The starting design was a 117-residue nanobody set against a glutaredoxin domain-containing protein from Saccharomycetaceae.

Target sequence: MVSQETINRVKEMINEKEIFIASKTYCPYCFSTIKTLFEELKVPKSKALVLQLNEMDDGADIQEALFEINGQKTVPNIYINGKHIGGNSQLQDLKESGELDDLLEPIME

Starting nanobody: QWQLVESGGGLVQAGGSLRLSCTASGFTDDIDYMGWYRQTAGNEREWVAFIDYDGHTIYADSVKGRFTISRDNAKNTVYLQMNSLKPEDTAVYYCAAEGFDENEFSWGQGTPVTVSS

Here is the predicted structure of the unmutated complex.
């Protein structure tokens, strides 16, 4: 069980920037999320906190804390403006519906 | 350590089809991600297709529309249906899997696929 201190720290990281992504460097789903946001939709990288959990000493604790906070075990684990989006599939669904453009509008300018 | 065993590779004419399978054994927990990488001589492995525990799929652009990945969670088995094969698909295909507690893939030994022109 992950500590309350870790949960609180992760909640702070979620709100540190406009976009939060828990990622792993080898995960193709994470590649797709990063490509969609930063290459296709041109979100400034300065607006995002991207954690590569497999390169962090506390990466497993962060992943467990995210599961406690939002119920998602998997990466990518995505927040936009403090709202939990889900994983890559949910992000792509929002893109296809046009809702992602609406969510990103205040971030882009 | 987990064991991943691939099968279904071989020699096929361009335009043909192959079906690869990979079964995971020695796992104590459910497998999160299963999928395929491939490697040509002198190059790094490149990812091909993945499927997660919930059935969400992702494909590399070079295979989208031609390859279909599926899984049987009860058997810890992933399948790659490869249609409309091209000589460029010639590679050693590696099964890869990650459990929910893992921070790295476990790899199979690879199954060679040769597509003749």

All structures and outcomes described here were computed, not measured. Numbering runs sequentially along each chain and follows no antibody scheme.

The nanobody sat around two target tyrosines. Its CDR2 residues F50, D52 and I58, with Y33 from CDR1, gathered around target P28 and Y29, while framework W47 lay against target P28 and F31. CDR3 held target Y26 through E98 and F105, paired with target K24 through E98, and reached target K73 and T74 through F100. Each trial mutated the best design so far, called the template.

## Trial 1: Y33→I + H56→F

In CDR1, Y33 rested on target C27 and Y29 and hydrogen-bonded to the target V75 backbone. In CDR2, H56 touched target S89 and made a backbone hydrogen bond with target Y29. Under these mutations, the predicted interface became neither stronger nor weaker, and the template stayed. I33 touched only target Y29, while F56 kept the backbone bond and met target Q92. A new salt bridge from binder D101 to target K73 may have offset the losses.

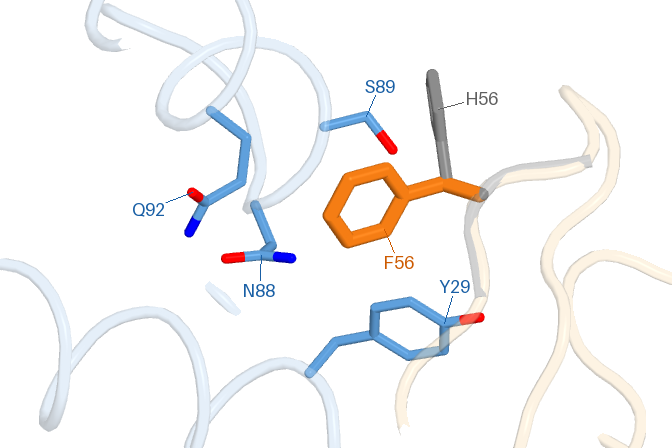
H56→F near target Y29, N88, S89 and Q92, with the old binder laid onto the new pose, the old side chain gray, the new one orange and target residues blue. Each close-up shows one of several predicted models, with close polar atoms joined by dashes; some don't hold up in repeat predictions, and the text doesn't count them.

## Trial 2: T57→A + I58→D

In CDR2, T57 only grazed target Y29, whereas I58 packed against target P28 and Y29. The pair was expected to lower affinity sharply and was dropped. The variant could not be placed reliably on the target. Pressing a carboxylate against two largely nonpolar rings was a plausible cause, though this trial did not separate the mutations.

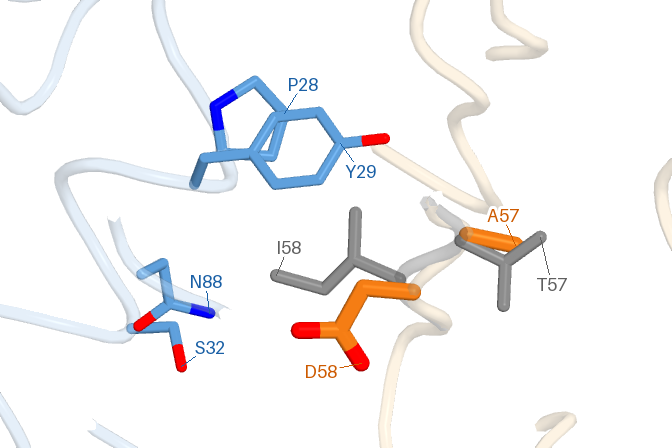
T57→A + I58→D laid onto the template's pose, near target P28, Y29, S32 and N88.

## Trial 3: I58→G

This mutation removed only the binder side chain covering target P28 and Y29. On this prediction, I58→G would make binding far weaker, so it was not kept. Again no dependable pose emerged. Glycine adds no charge, which suggested that losing the hydrophobic contact, perhaps along with loosening the backbone, was damaging enough.

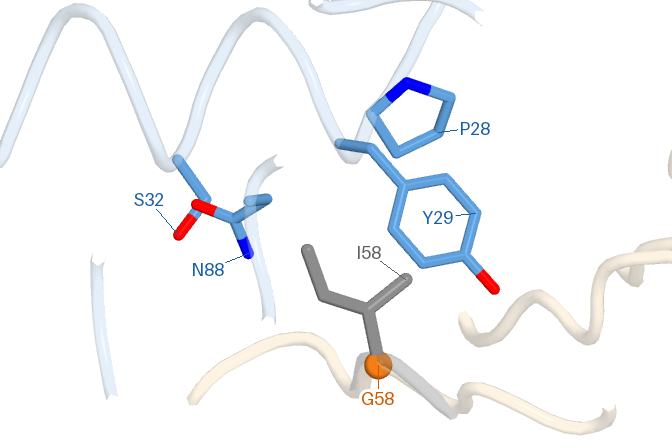
I58→G laid onto the template's pose, near target P28, Y29, S32 and N88.

## Trial 4: H56→F

Binder H56, beside target Y29 and S89, was now mutated alone. The mutant looked like a step backward in predicted binding and was set aside. Its placement was uncertain, so contacts offered no explanation. The same mutation had been tolerated alongside Y33→I, suggesting that its effect depended on the other residues around target Y29.

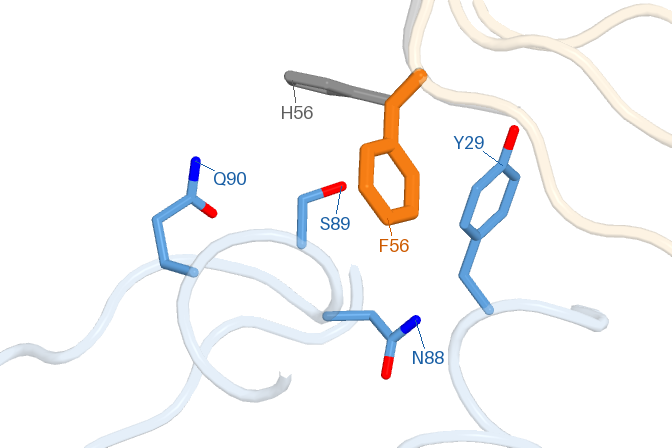
H56→F laid onto the template's pose, near target Y29, N88, S89 and Q90.

## Trial 5: F105→L

F105, late in CDR3, leaned against target Y26. Under F105→L, the modelled interface became much stronger, and this variant became the template. L105 still met target Y26. Binder Y33 gained contact with target P28 but lost its bond to target V75, and binder F100 left target K73. The smaller, more flexible leucine may have fitted the tyrosine better, although the contacts did not explain so large a gain.

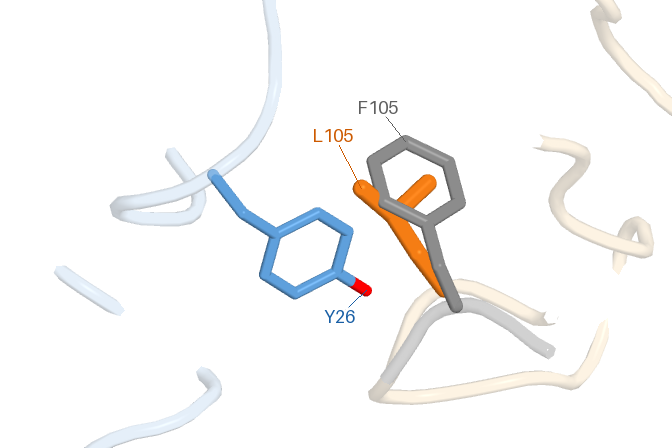
F105→L beside target Y26.

## Trial 6: E98→D + E102→K

In CDR3, E98 formed a salt bridge with target K24 and both packed against and hydrogen-bonded to target Y26. Binder E102 made a backbone hydrogen bond with target K24. Together the mutations were expected to raise affinity, and both were carried forward. D98 kept its hold on target Y26 without the salt bridge. K102 added a backbone bond with that tyrosine as binder N103 lost one. A shorter acid or a less negative loop may have helped CDR3 settle, but neither mutation was tested alone.

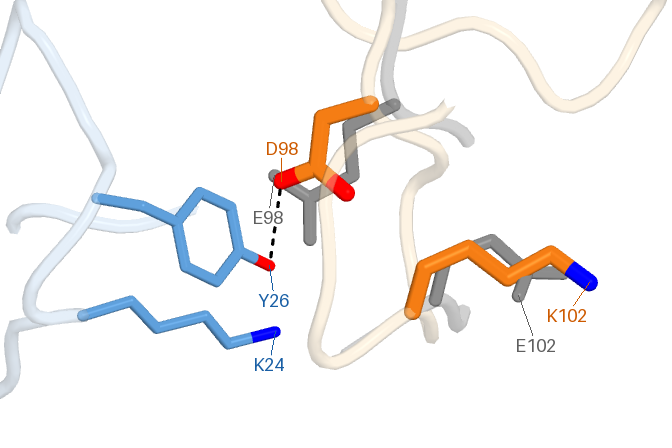
E98→D + E102→K beside target K24 and Y26.

## Trial 7: D101→L

D101 in CDR3 had no lasting contact with the target. On this prediction, D101→L would make binding stronger, and it joined the template. L101 lay against target A60, Q63 and E64, with a backbone hydrogen bond to Q63. Leucine probably suited this helix because it could cover the alanine and the carbon stems of its neighbours without bringing an acid near target E64.

Other contacts shifted too. Binder D30 paired with target K73, and binder D32 reached target T74 and the V75 backbone, while binder D61 lost its salt bridge with target K35.

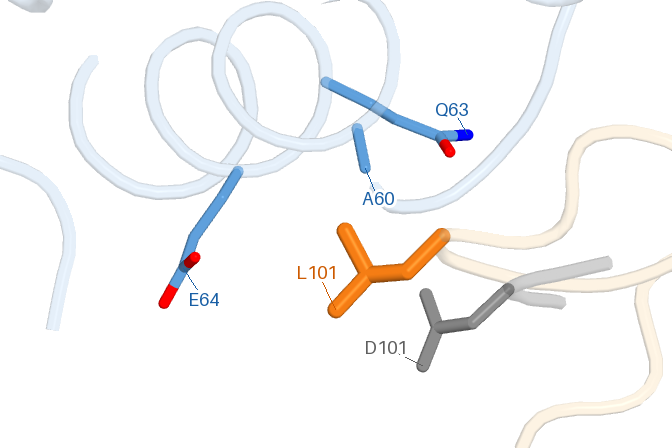
D101→L beside target A60, Q63 and E64.

## Trial 8: F100→N + E104→H

In this template, CDR3's F100 nestled among target Q63, E64, F67 and K73, and binder E104 made a backbone hydrogen bond with target Y26. Under the pair, the predicted interface became far weaker, and the template stayed. H104 preserved the backbone bond, but N100 only brushed target K73, and binder D30 and D32 lost their contacts. The likelier cause was that a small polar amide could not replace the ring's packing.

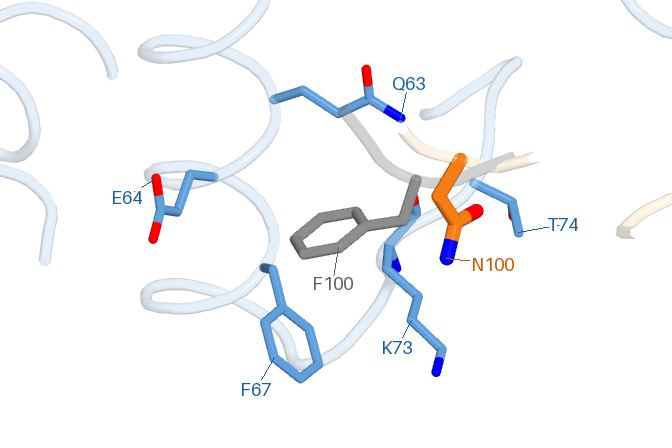
F100→N near target Q63, E64, F67, K73 and T74.

## Trial 9: H56→V + L101→S

Binder H56 adjoined target Y29 and S89, and binder L101 covered target A60, Q63 and E64. These mutations were expected to lower affinity greatly and were discarded. V56 kept its backbone bond but left target S89, while S101 found no stable partner. Serine was probably too small and polar to cover the helix, though V56 may have shared the blame.

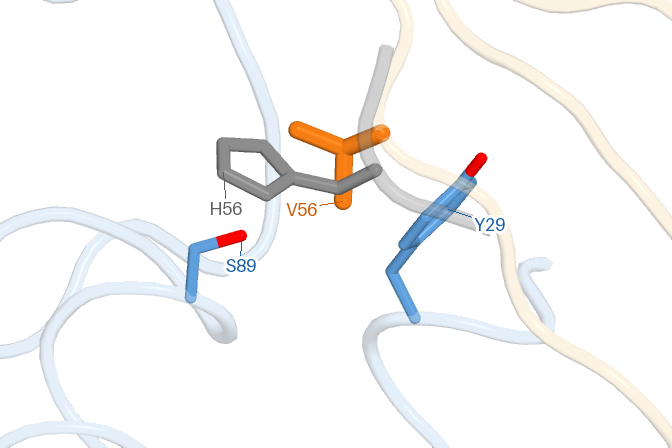
H56→V near target Y29 and S89.

## Trial 10: D98→V + N103→M

CDR3's D98 now lay against target K24 and Y26, with a salt bridge to the lysine and a hydrogen bond to the tyrosine. Binder N103 touched target N54. The double mutant looked like a large step backward in computed binding and was not kept. M103 spread across target K24, L53, N54, A60 and Q63, but V98 scarcely reached target K24. The wider packing apparently could not replace the acid's polar interactions.

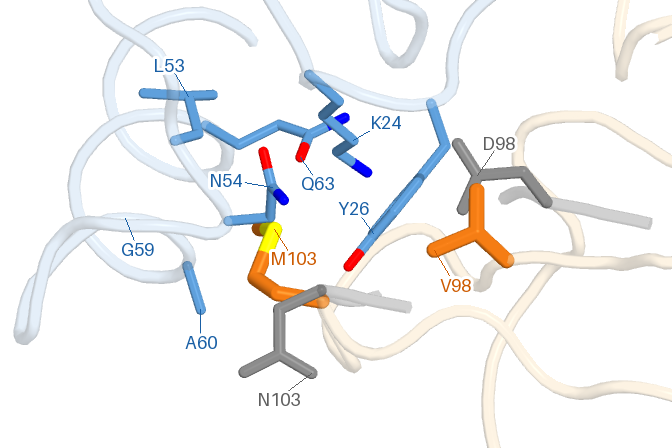
D98→V + N103→M near target K24, Y26, L53, N54, A60 and Q63.

## Trial 11: G99→Y + L105→V

In CDR3, G99 made a backbone hydrogen bond with target K24, and L105 rested on target Y26. Under these mutations, the modelled interface became much weaker, and the template stayed. Both contacts survived, while binder Y53 gained target T74 and binder F100 lost target E64. These shifts explained little. Tyrosine may have strained a loop that relied on glycine, or valine may have fitted less snugly than leucine.

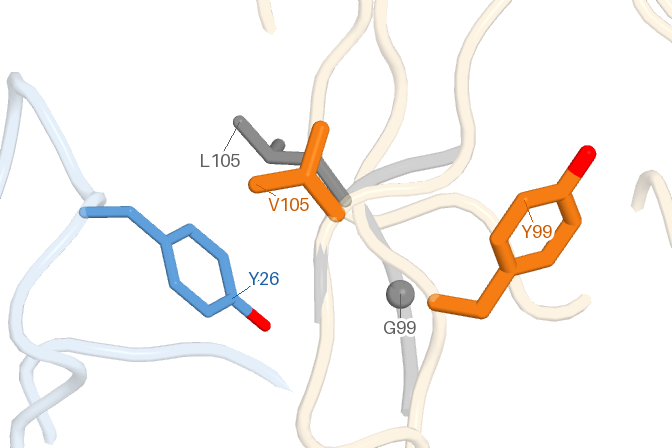
G99→Y + L105→V near target Y26.

## Trial 12: I58→D + D98→E

Binder I58 covered target P28 and Y29, and binder D98 engaged target K24 and Y26. On this prediction, the pair would make binding far weaker, so it was dropped. No reliable pose was found. I58→D was the stronger suspect, since every variant lacking that isoleucine had fared badly, whereas glutamate at binder position 98 had supported an interface before.

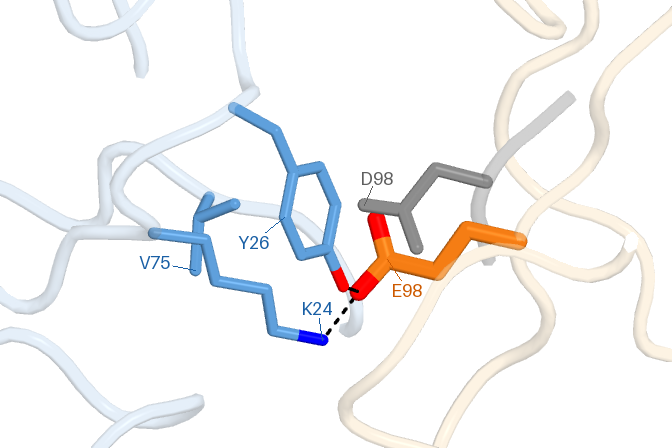
D98→E near target K24, Y26 and V75.

## Trial 13: D98→M + G99→E

Both CDR3 residues bonded to target K24, and D98 also held target Y26. The mutant looked like a major setback for predicted binding and was set aside. M98 hardly touched target K24, E99 made no persistent contact, and binder D30 and D32 lost their polar links to the target. An acid one position along apparently could not stand in for D98, and losing glycine may have added to the cost.

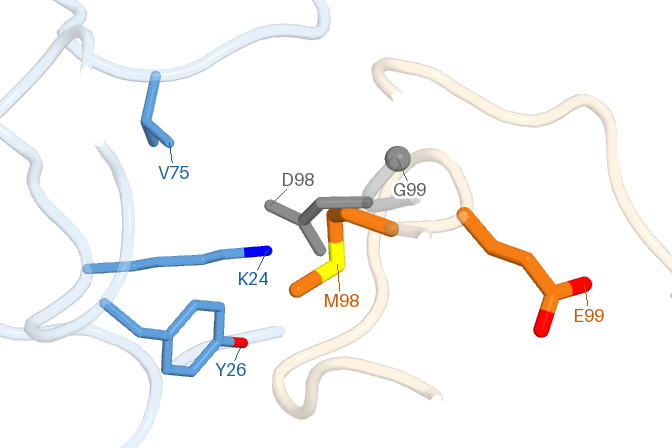
D98→M + G99→E near target K24, Y26 and V75.

## Trial 14: F100→K

The ring of binder F100 lay among target Q63, E64, F67 and K73. Under F100→K, the predicted interface became far weaker, and the template stayed. K100 made a backbone hydrogen bond with target Q63 but packed only against target K73, which lost its salt bridge to binder D30. This single mutation supported the inference that the patch favored a large nonpolar side chain. Repulsion between the lysines may also have contributed.

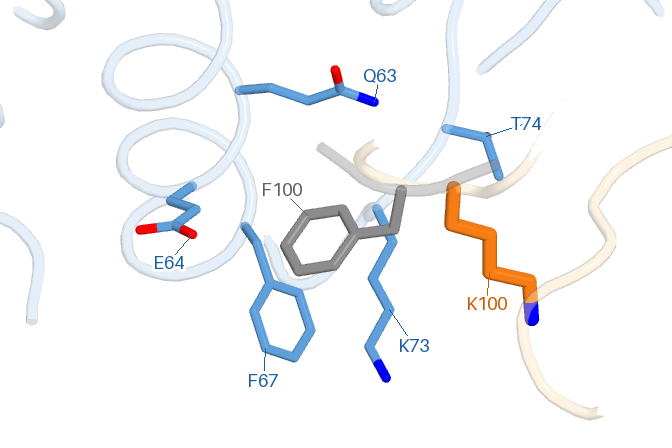
F100→K near target Q63, E64, F67, K73 and T74.

## Trial 15: D32→Y + D52→M

CDR1's D32 touched target T74 and hydrogen-bonded to the target V75 backbone. CDR2's D52 met target Y29 through packing and a backbone hydrogen bond. The pair was expected to lower affinity and was not kept. M52 preserved its contacts, while Y32 lay on target K73 and T74 without the hydrogen bond. Binder D98 and G99 also lost their hold on target K24, suggesting that the added bulk disturbed CDR3.

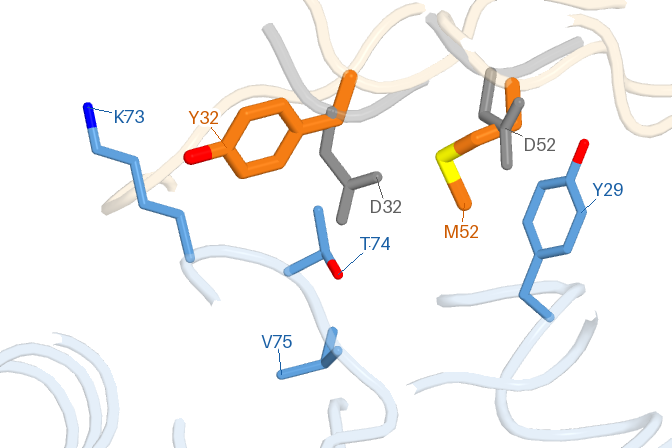
D32→Y + D52→M near target Y29, K73, T74 and V75.

## Trial 16: D52→P

Binder D52, which lay against target Y29 and shared a backbone hydrogen bond with it, was mutated alone. On this prediction, D52→P would make binding weaker, and the template stayed. P52 kept the packing but lost the bond, plausibly because proline has no backbone NH to donate. A new hydrogen bond from binder H56 to target D93 evidently did not compensate.

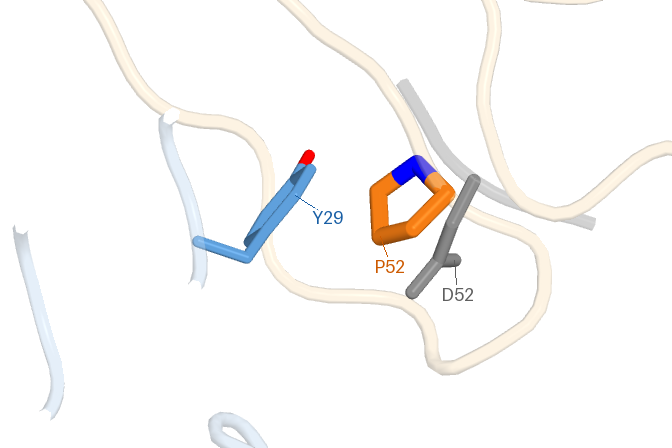
D52→P beside target Y29.

## The final design

The best design came from trial 7 and carried E98→D + D101→L + E102→K + F105→L, all in CDR3. Its interface was modelled with confidence, and its predicted binding was far better than the starting design's.

Final nanobody: QWQLVESGGGLVQAGGSLRLSCTASGFTDDIDYMGWYRQTAGNEREWVAFIDYDGHTIYADSVKGRFTISRDNAKNTVYLQMNSLKPEDTAVYYCAADGFLKNELSWGQGTPVTVSS

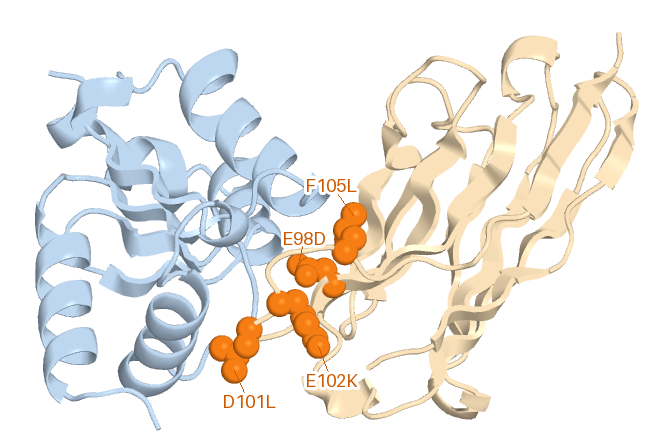
The whole final complex, with the target pale blue, the binder pale orange and the side chains that differ from the start as orange spheres.

## What this target wants

The predictions favored hydrophobic cover over target P28 and Y29, supplied by binder I58 together with Y33, W47 and F50. At target K24 and Y26, they favored an acid at binder position 98, best seen as aspartate paired with K102, and leucine over phenylalanine at 105. Along the target helix from A60 to F67, they favored large nonpolar side chains, namely binder F100 and L101.

Single mutations argued against glycine at binder position 58, lysine at 100, proline at 52 and, with Y33 present, phenylalanine at 56. Paired mutations suggested, less firmly, keeping binder D32 and G99 and avoiding nonpolar residues at 98 or small polar ones at 100 and 101. Extra contacts elsewhere did not rescue predicted binding once the acid at 98 or the ring at 100 was gone.